# Shaping an antibody Fv against a DUF5340 protein

The target was a DUF5340 domain-containing protein from Cyanobacteriota.

Target sequence: MEPLPLPSHIHYELLLQLLERQTLFAANQNPVLRDQVQQLIATLRKAFAQQKQLEATCQQTYVSFEHRWSLNSGRPEKAPDFLATQTKPNEES

Starting Fv, numbered sequentially along each chain: VH: QVQLQQSGAELAKPGASVNLSCKASGYTFTDSFMHWVKQRPGQGLEWIGYIFVSISLTSYNQQFKDKATLTADKSSSTAYMQLSRLTYEDSSVYYCARAFIYANDNVLTLDVWGTGTTVTVSS VL: DVLMTQIPLSLPVSLGDQASISCRSSQNLKEFDGDNDLEWYLQKPGQSPKLLIYKASTRFSGVPDRFSGSGSGTDFTLKISRVEAEDLGVYYCFQDLHLPATFGSGTKLEIK

Predicted structure:
């Protein structure tokens, strides 16, 4: 059976880092927009946690999965985890 | 049984650094957020930040951005918080707490807390 | 930052009394899906905090039904229908919808 295709974790990381580090501050002077950005961040945290649960279920039930960068056929080159390397003294996680 | 075991008490001098650990067991460490919380003696709880373990994605309370550094070691299922350039104001109990999402529940809560690590900063 | 104001700061009771604790947030805690991002924690003397209530009104697993939460938006209440000795300690409300996450100032439930 072909592996279950799933979004790359870097898709969630890029979205969350952009929202938290740039978008939220850009919206700082507009309480309505700032609130909506906070809501979006909270929603994405939950969505990523749910994908991690889906992955755990695959492991427990012996269903293979793979992370994909895009919808194109084949496996693209893995995107660099550029943003993760900027945020920690220890690269392990 | 889900447990978070924190490292023992730390006695440090002003200006030093300490590294606090929080060892997770009984669940998949990489599927969760690990939060850190400060409590000064006889006072309330202050949120420091979190790390999403699988990708080391961190978020900090601005008050602690230059004080605390959150990391995680997947191979040992251990989260760490380094406190730098300690002052007397850093004397507190520090807790780790996980946030985990269950498949049929759409909420991240601090459902399991560590036992706390006391840091005392004195000359 | 969201300010979480708890009233009262100290609540002396006799065992068996009903207790009521208020938490007011400076910003709306309702999420897109209509649920409120408001949690209640109890810290007993010498212990770590423990989760009691989430989504403002849902009891966490193992929490006795004498605990109930209510409220929406900015005003929330925790009630204990019959206080027992094991319920004594400090109660905190908490939100993590608006980063940075914030706790309330705490309400100490203690014997008269």
């Amino acid at each position: 059976m072909e592996p279950l295709p799933l979004p790359s974790h870097i898709h969630y990381e890029l979205l969350l880092q952009l929202l938290e580090r740039q978008t939220l501050f850009a919206a700082n002077q507009n309480p309505v927009l700032r609130d909506q950005v906070q809501q979006l961040i909270a929603t994405l945290r939950k969505a990523f946690a749910q994908q991690k649960q889906l992955e755990a279920t695959c492991q427990q039930t012996y269903v293979s999965f793979e992370h994909r960068w895009s919808l194109n056929s084949g496996r693209p080159e893995k995107a660099p985890d550029f943003l993760a390397t900027q945020t920690k003294p220890n690269e392990e996680s | 049984q889900v447990q978070l075991q924190q490292s023992g008490a730390e006695l440090a001098k002003p200006g030093a650094s300490v590294n606090l650990s929080c060892k997770a067991s009984g669940y998949t460490f990489t599927d969760s957020f690990m939060h850190w919380v400060k409590q000064r003696p006889g006072q309330g709880l202050e949120w420091i930040g979190y790390i999403f373990v699988s990708i080391s994605l961190t978020s900090y309370n601005q008050q602690f951005k230059d004080k605390a550094t959150l990391t995680a070691d997947k191979s040992s299922s251990t989260a760490y918080m380094q406190l730098s350039r300690l002052t007397y104001e850093d004397s507190s109990v520090y807790y780790c707490a996980r946030a985990f999402i269950y498949a049929n529940d759409n909420v991240l809560t601090l459902d399991v807390w560590g036992t706390g690590t006391t840091v005392t900063v004195s000359s | 930052d969201v300010l979480m104001t708890q009233i009262p700061l100290s609540l002396p009771v006799s065992l068996g009394d009903q207790a009521s604790i208020s938490c007011r947030s400076s910003q709306n805690l309702k999420e897109f899906d209509g649920d409120n991002d408001l949690e209640w924690y109890l810290q007993k003397p010498g212990q770590s905090p423990k989760l009691l209530i989430y989504k403002a009104s849902t009891r966490f697993s193992g929490v006795p039904d004498r605990f109930s939460g209510s409220g929406s938006g900015t005003d929330f209440t925790l009630k204990i229908s019959r206080v027992e000795a094991e319920d004594l300690g400090v109660y905190y409300c908490f939100q993590d919808l608006h980063l940075p996450a914030t706790f309330g100032s705490g309400t100490k439930l203690e014997i008269k």

All structures and binding effects described here were computed, not measured.

## The edges at target K52 and Q39

Round 1 tested VH D31N, replacing an aspartate that packed against target K52 and formed a salt bridge with it. Predicted binding was reduced, and the starting design remained the running best. The variant could not be placed reliably on the target, plausibly because a neutral amide cannot supply the lysine's counter-charge.

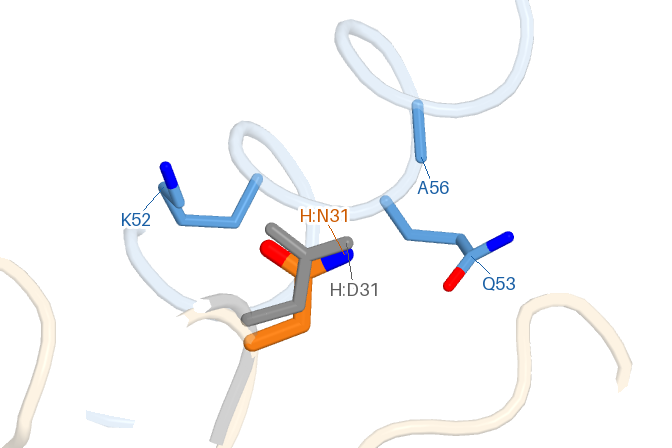
VH D31N near target K52, Q53 and A56, with the old side chain gray, the new one orange and target residues blue. These views use one predicted model apiece and draw its polar contacts as dashes; the description keeps to bonds found in a majority of the models.

Round 2 combined VH S54G and VL L97I, whose original residues lay against target K52 and Q39, respectively. Predicted binding was essentially unchanged, and neither replacement was kept. Glycine made no lasting contact, while isoleucine still met Q39. The serine's contact apparently mattered little, and the two aliphatic isomers seemed interchangeable.

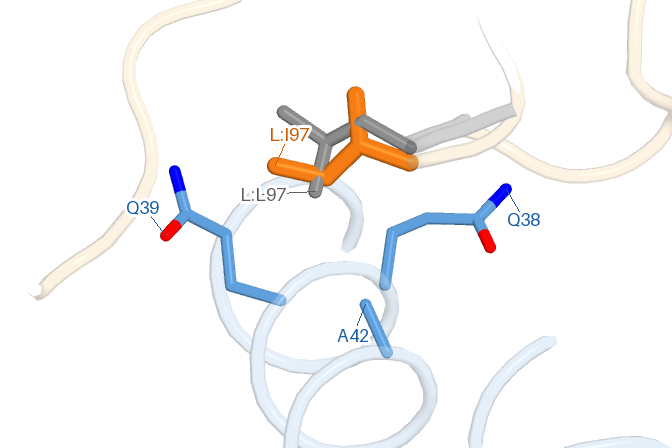
VL L97I beside target Q38, Q39 and A42.

Round 3 made VH F33V and Y50F with VL E31Q and H98Y. Both VH rings had packed on target R45, VL E31 had paired with target K46, and VL H98 had grazed target D35 and Q38. The modelled interaction got much weaker, and the set was discarded. No dependable pose emerged. Losing a ring and a salt bridge together may have been responsible, but no single replacement could be blamed.

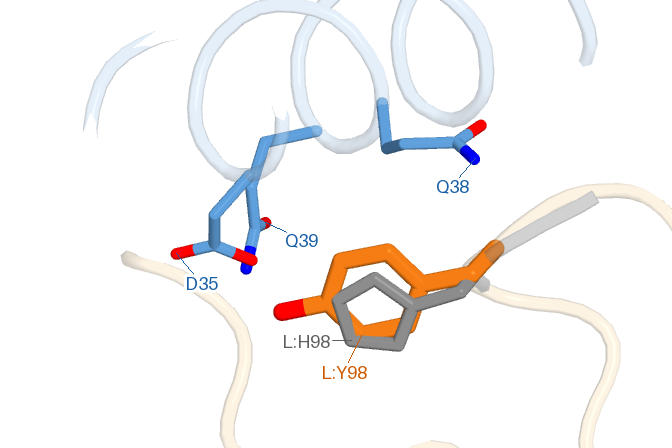
VL H98Y, overlaid on the earlier pose, near target D35, Q38 and Q39.

Round 4 tried VL H98Y again, with VH S54D, VL F32N and VL A56G. VH S54 had touched target K52, VL F32 had held target Q39 by packing and a backbone hydrogen bond, and VL A56 had no regular partner. The predicted effect was positive, making this the running best.

VH D54 formed a salt bridge with target K52 and a hydrogen bond with H9. VL Y98 spread across target D35, Q38 and Q39, and both it and VL N32 hydrogen-bonded to Q39, although VL K30 lost its backbone bond there. VL G56 made no steady contact. The added charge pairing and broader ring contact probably helped, though their shares could not be separated.

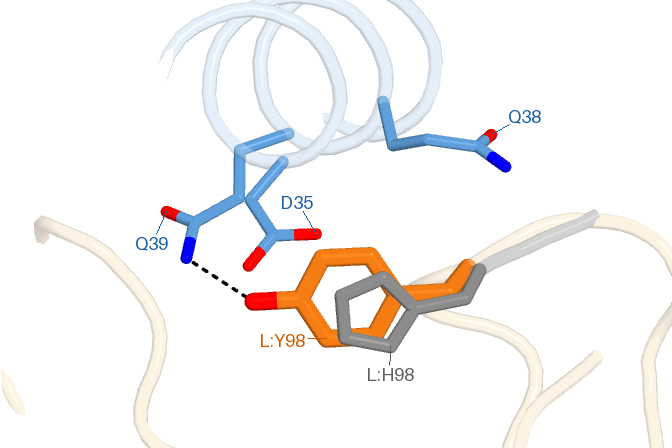
VL H98Y beside target D35, Q38 and Q39.

## The centre at target R45 and Q38

Round 5 introduced VH Y50R, F100R and L108V with VL N32S. The old residues had contacted target R45, Q53, the R45–K46 pair and Q39, respectively. The combination was expected to hurt badly and was dropped. Its placement was uncertain, but adding arginines near an already basic helix could have caused repulsion.

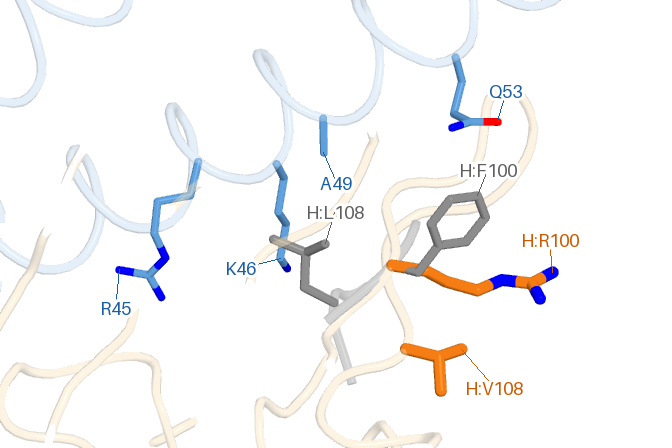
VH L108V and F100R, overlaid on the earlier pose, near target R45, K46, A49 and Q53.

Round 6 joined VH F33D to VL N32Q, Y98S and L99Y. VH F33 had rested on target R45, VL N32 and Y98 had bonded to target Q39, and the VL L99 backbone had bonded to target Q38. Predicted binding was sharply reduced, so the running best stood. With no trustworthy pose to inspect, the loss of the rings at VH 33 and VL 98 was only one possible explanation.

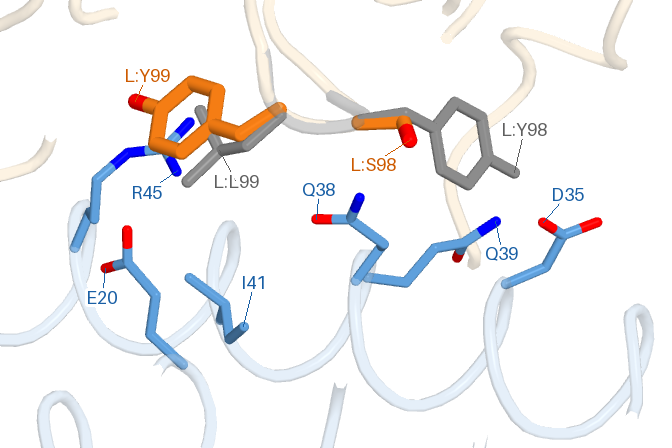
VL L99Y and Y98S, overlaid on the earlier pose, near target D35, Q38, Q39 and I41.

In round 7, VH F33Y and Y50S altered the rings on target R45, VH I55L altered a contact with target E13 and F48, and VL L97R one with target Q39. The predicted effect was strongly negative, and all were set aside. The binding position was again unclear. Removing the VH Y50 ring or adding positive charge might have been costly.

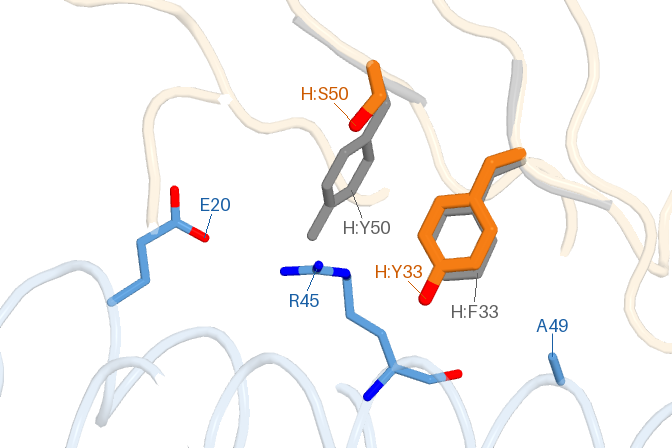
VH F33Y and Y50S, overlaid on the earlier pose, near target E20, R45 and A49.

Round 8 changed only VL L99, whose backbone bonded to target Q38, through L99W. This was predicted to diminish binding greatly and was not retained. The complex had no convincing arrangement. Since tryptophan keeps the same backbone groups, its bulk was the likelier problem.

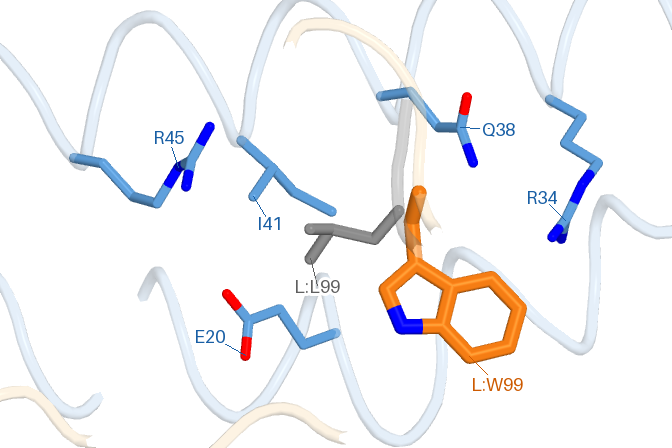
VL L99W near target E20, R34, Q38, I41 and R45.

Round 9 paired VL L99E, at that same Q38 contact, with VH F52Y, whose phenylalanine had packed against target F48 and K52. The modelled interaction weakened markedly, and the pair was rejected. No reliable pose was found. VL 99 may need a moderately sized nonpolar residue, though the added hydroxyl at VH 52 could also have interfered.

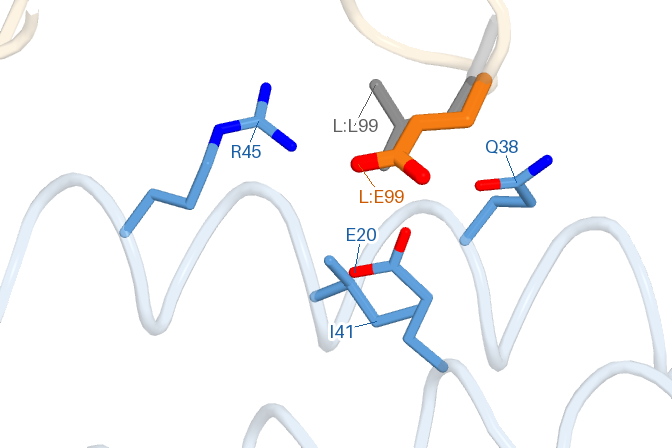
VL L99E, overlaid on the earlier pose, near target E20, Q38, I41 and R45.

## The VH loops around target F48 and K52

Round 10 returned to VH D31N, with the aspartate still salt-bridged to target K52 and VH D54 now sharing that lysine. Predicted binding fell steeply, so D31 stayed. Asparagine still packed against K52 but lost the salt bridge. This pointed to charge as the important property, for which D54 apparently could not compensate.

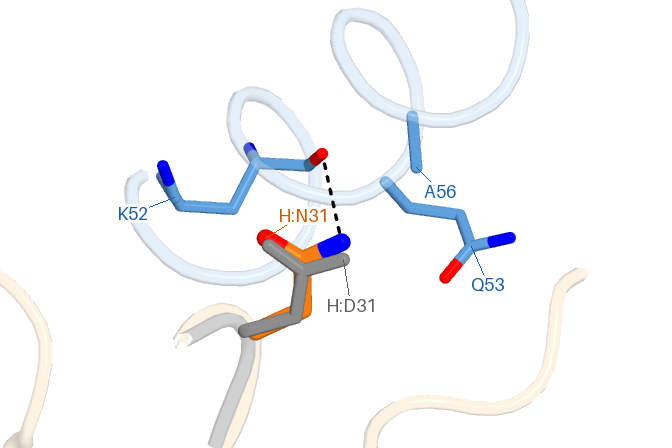
VH D31N beside target K52, Q53 and A56.

Round 11 made VH V53P, at a CDR-H2 position with no consistent target contact. The replacement was expected to help and entered the running best. Proline made no steady contact either, but VH L57 gained packing on target E13, and VH I101 gained a backbone bond to target Q53 as VH F100 drew away from it. Proline restricts the backbone and may have favored a useful loop shape, an inference the contacts alone could not establish.

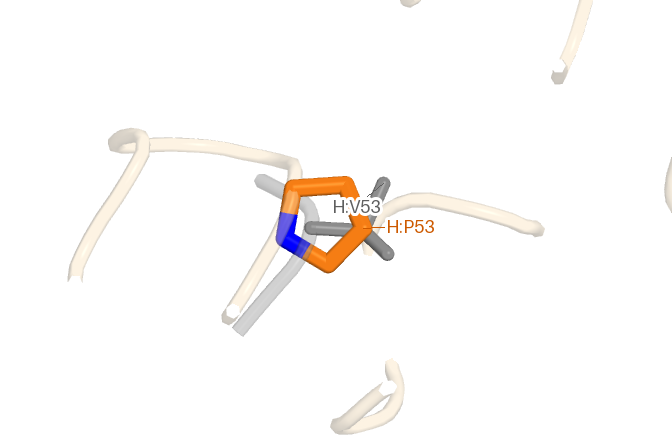
VH V53P, with no target residue near enough to be drawn.

Round 12 tested VH F33I and F100M. The first ring had lain against target R45, while the second now only brushed target Q53. The pair was predicted to diminish binding severely and was abandoned. Although no pose was dependable, the result fitted a need for an aromatic face against arginine at VH 33. A structural role for F100 remained possible.

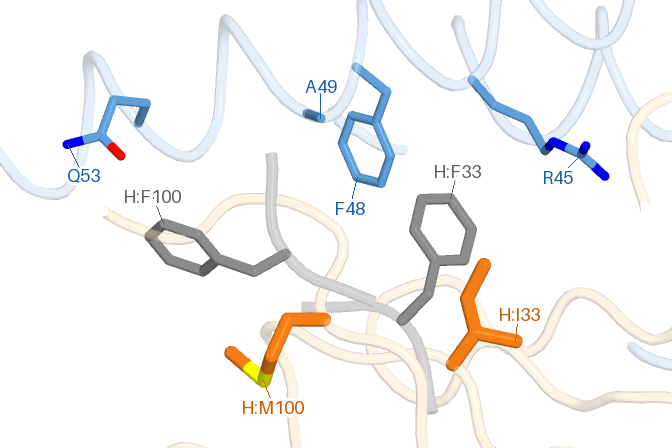
VH F33I and F100M near target R45, F48, A49 and Q53.

Round 13 combined VH I55P, at a contact with target H9 and F48, and VL L97Y, at one with target Q39. The modelled interaction got weaker, leaving the running best in place. Both residues kept their partners, with proline adding target E13 and tyrosine adding A42, and VH T30 gained a backbone bond to target K52. However, VH D54 lost its salt bridge, VL N32 its bond to Q39, and VH I101 its packing on Q53. Those losses probably outweighed the gains.

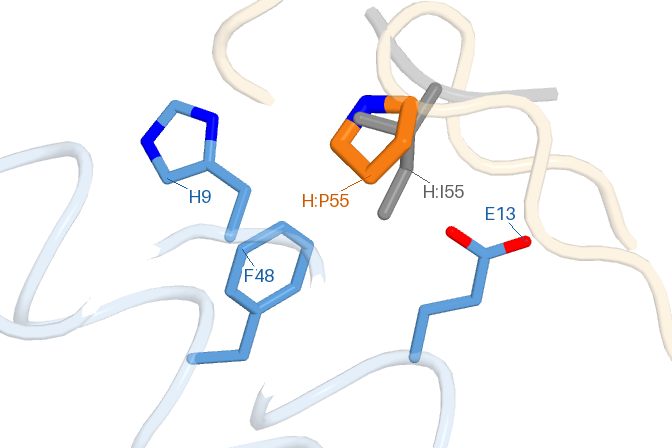
VH I55P beside target H9, E13 and F48.

## CDR-H3 along target R45 to Q53

Round 14 made VH I101A and N106Y. The isoleucine had covered target K46, A49, Q50 and Q53, and the asparagine had hydrogen-bonded to K46 through its backbone and to Q50. The predicted effect was large and negative, so neither was adopted. Alanine scarcely reached A49 and Q53, while tyrosine packed on Q50 without either bond. Lost coverage and lost hydrogen bonds probably both contributed.

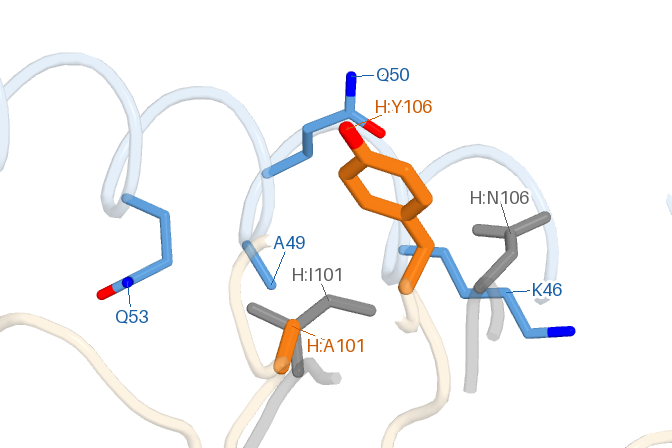
VH I101A and N106Y near target K46, A49, Q50 and Q53.

Round 15 tried VH L108E, replacing a leucine that lay against target R45 and K46. Predicted binding was reduced, and leucine was retained. Glutamate formed a salt bridge with R45 but gave up the packing. Arginine and lysine have long hydrocarbon stems, and covering these seemed more valuable here than pairing with a charged tip.

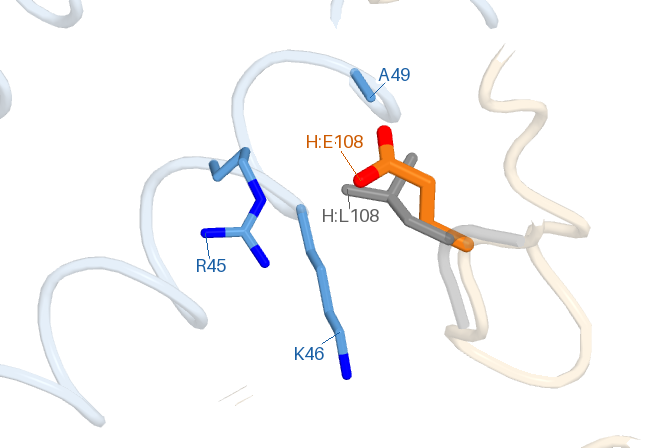
VH L108E beside target R45, K46 and A49.

Round 16 brought together VH F33Y, at the target R45 contact, and VH I101L, at the patch from target K46 to Q53. The pair was predicted to boost binding and became the running best. Tyrosine kept the packing and added a hydrogen bond to the R45 backbone, while leucine preserved the isoleucine's contacts. VH D54 gained packing on target K52, and VH N106 lost its bond to Q50. The new hydroxyl was an attractive explanation, though it was not tested alone. Round 7 had probably suffered from its other replacements.

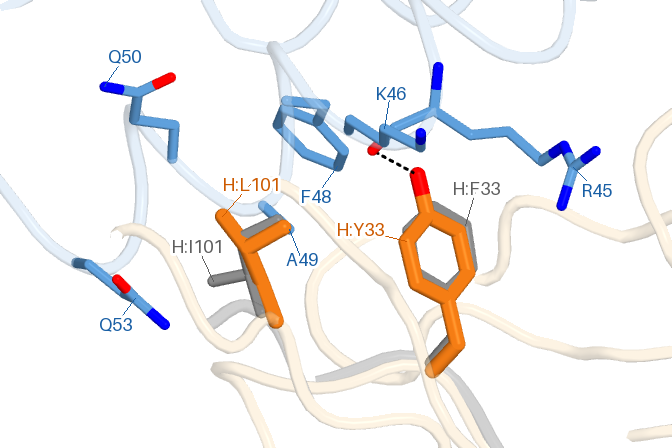
VH I101L and F33Y near target R45, K46, F48, A49, Q50 and Q53.

Round 17 tested VH T58S and L101V. The threonine had only skimmed target R21, whereas the leucine spanned target K46 to Q53. These replacements were expected to hurt and were not carried forward. Serine lightly touched target Q17 and E20, and valine reached only A49 and Q50. Elsewhere, VH N106 traded its K46 bond for one to Q50, and VH D31 and D54 lost packing on K52, despite new packing by VH L57 and F100. Like alanine, valine was probably too short.

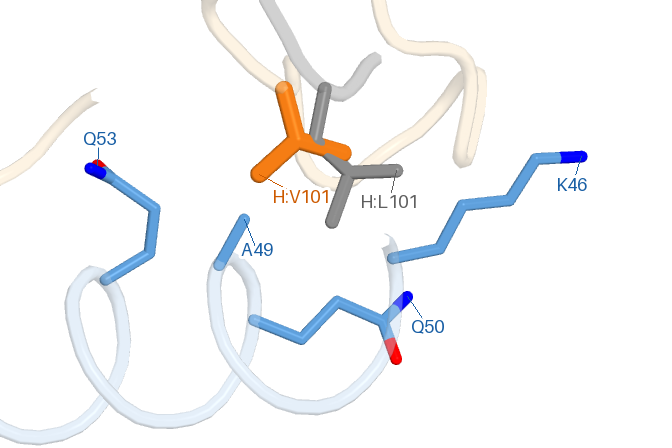
VH L101V near target K46, A49, Q50 and Q53.

## The whole interface

The best design came from round 16, carrying VH F33Y, V53P, S54D and I101L with VL F32N, A56G and H98Y. Its predicted binding was much stronger than that of the starting Fv, and its interface was modelled with confidence.

Final sequence: VH: QVQLQQSGAELAKPGASVNLSCKASGYTFTDSYMHWVKQRPGQGLEWIGYIFPDISLTSYNQQFKDKATLTADKSSSTAYMQLSRLTYEDSSVYYCARAFLYANDNVLTLDVWGTGTTVTVSS VL: DVLMTQIPLSLPVSLGDQASISCRSSQNLKENDGDNDLEWYLQKPGQSPKLLIYKGSTRFSGVPDRFSGSGSGTDFTLKISRVEAEDLGVYYCFQDLYLPATFGSGTKLEIK

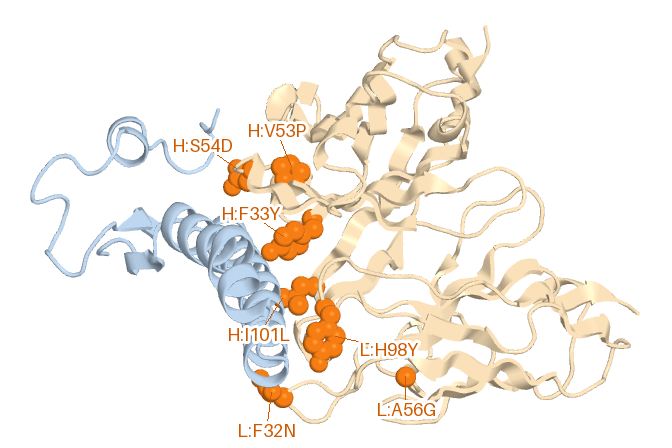
The final complex, with the target pale blue, the binder pale orange and side chains that differ from the start as orange spheres.

The predictions favored an interface built around target R45, K46 and K52. K52 was best met by acidic residues at VH 31 and 54, with the clearest evidence for D31. R45 suited aromatic rings at VH 33 and 50, a salt bridge from VL D96 and nonpolar cover from VH L108. K46 paired with VL E31 and the backbone of VH N106.

Around that centre, the models preferred leucine or isoleucine at VH 101 across target K46 to Q53, nonpolar VH F52 and I55 against target F48, and proline at VH 53. Target D35, Q38 and Q39 suited polar VL N32, aromatic VL Y98 and the backbone of a retained VL L99.

The predictions argued most directly against neutralizing VH D31, putting tryptophan at VL 99 and trading VH L108 for an acid. Combined replacements also cautioned against shortening VH 101, removing the rings on R45 and adding arginines near this basic surface.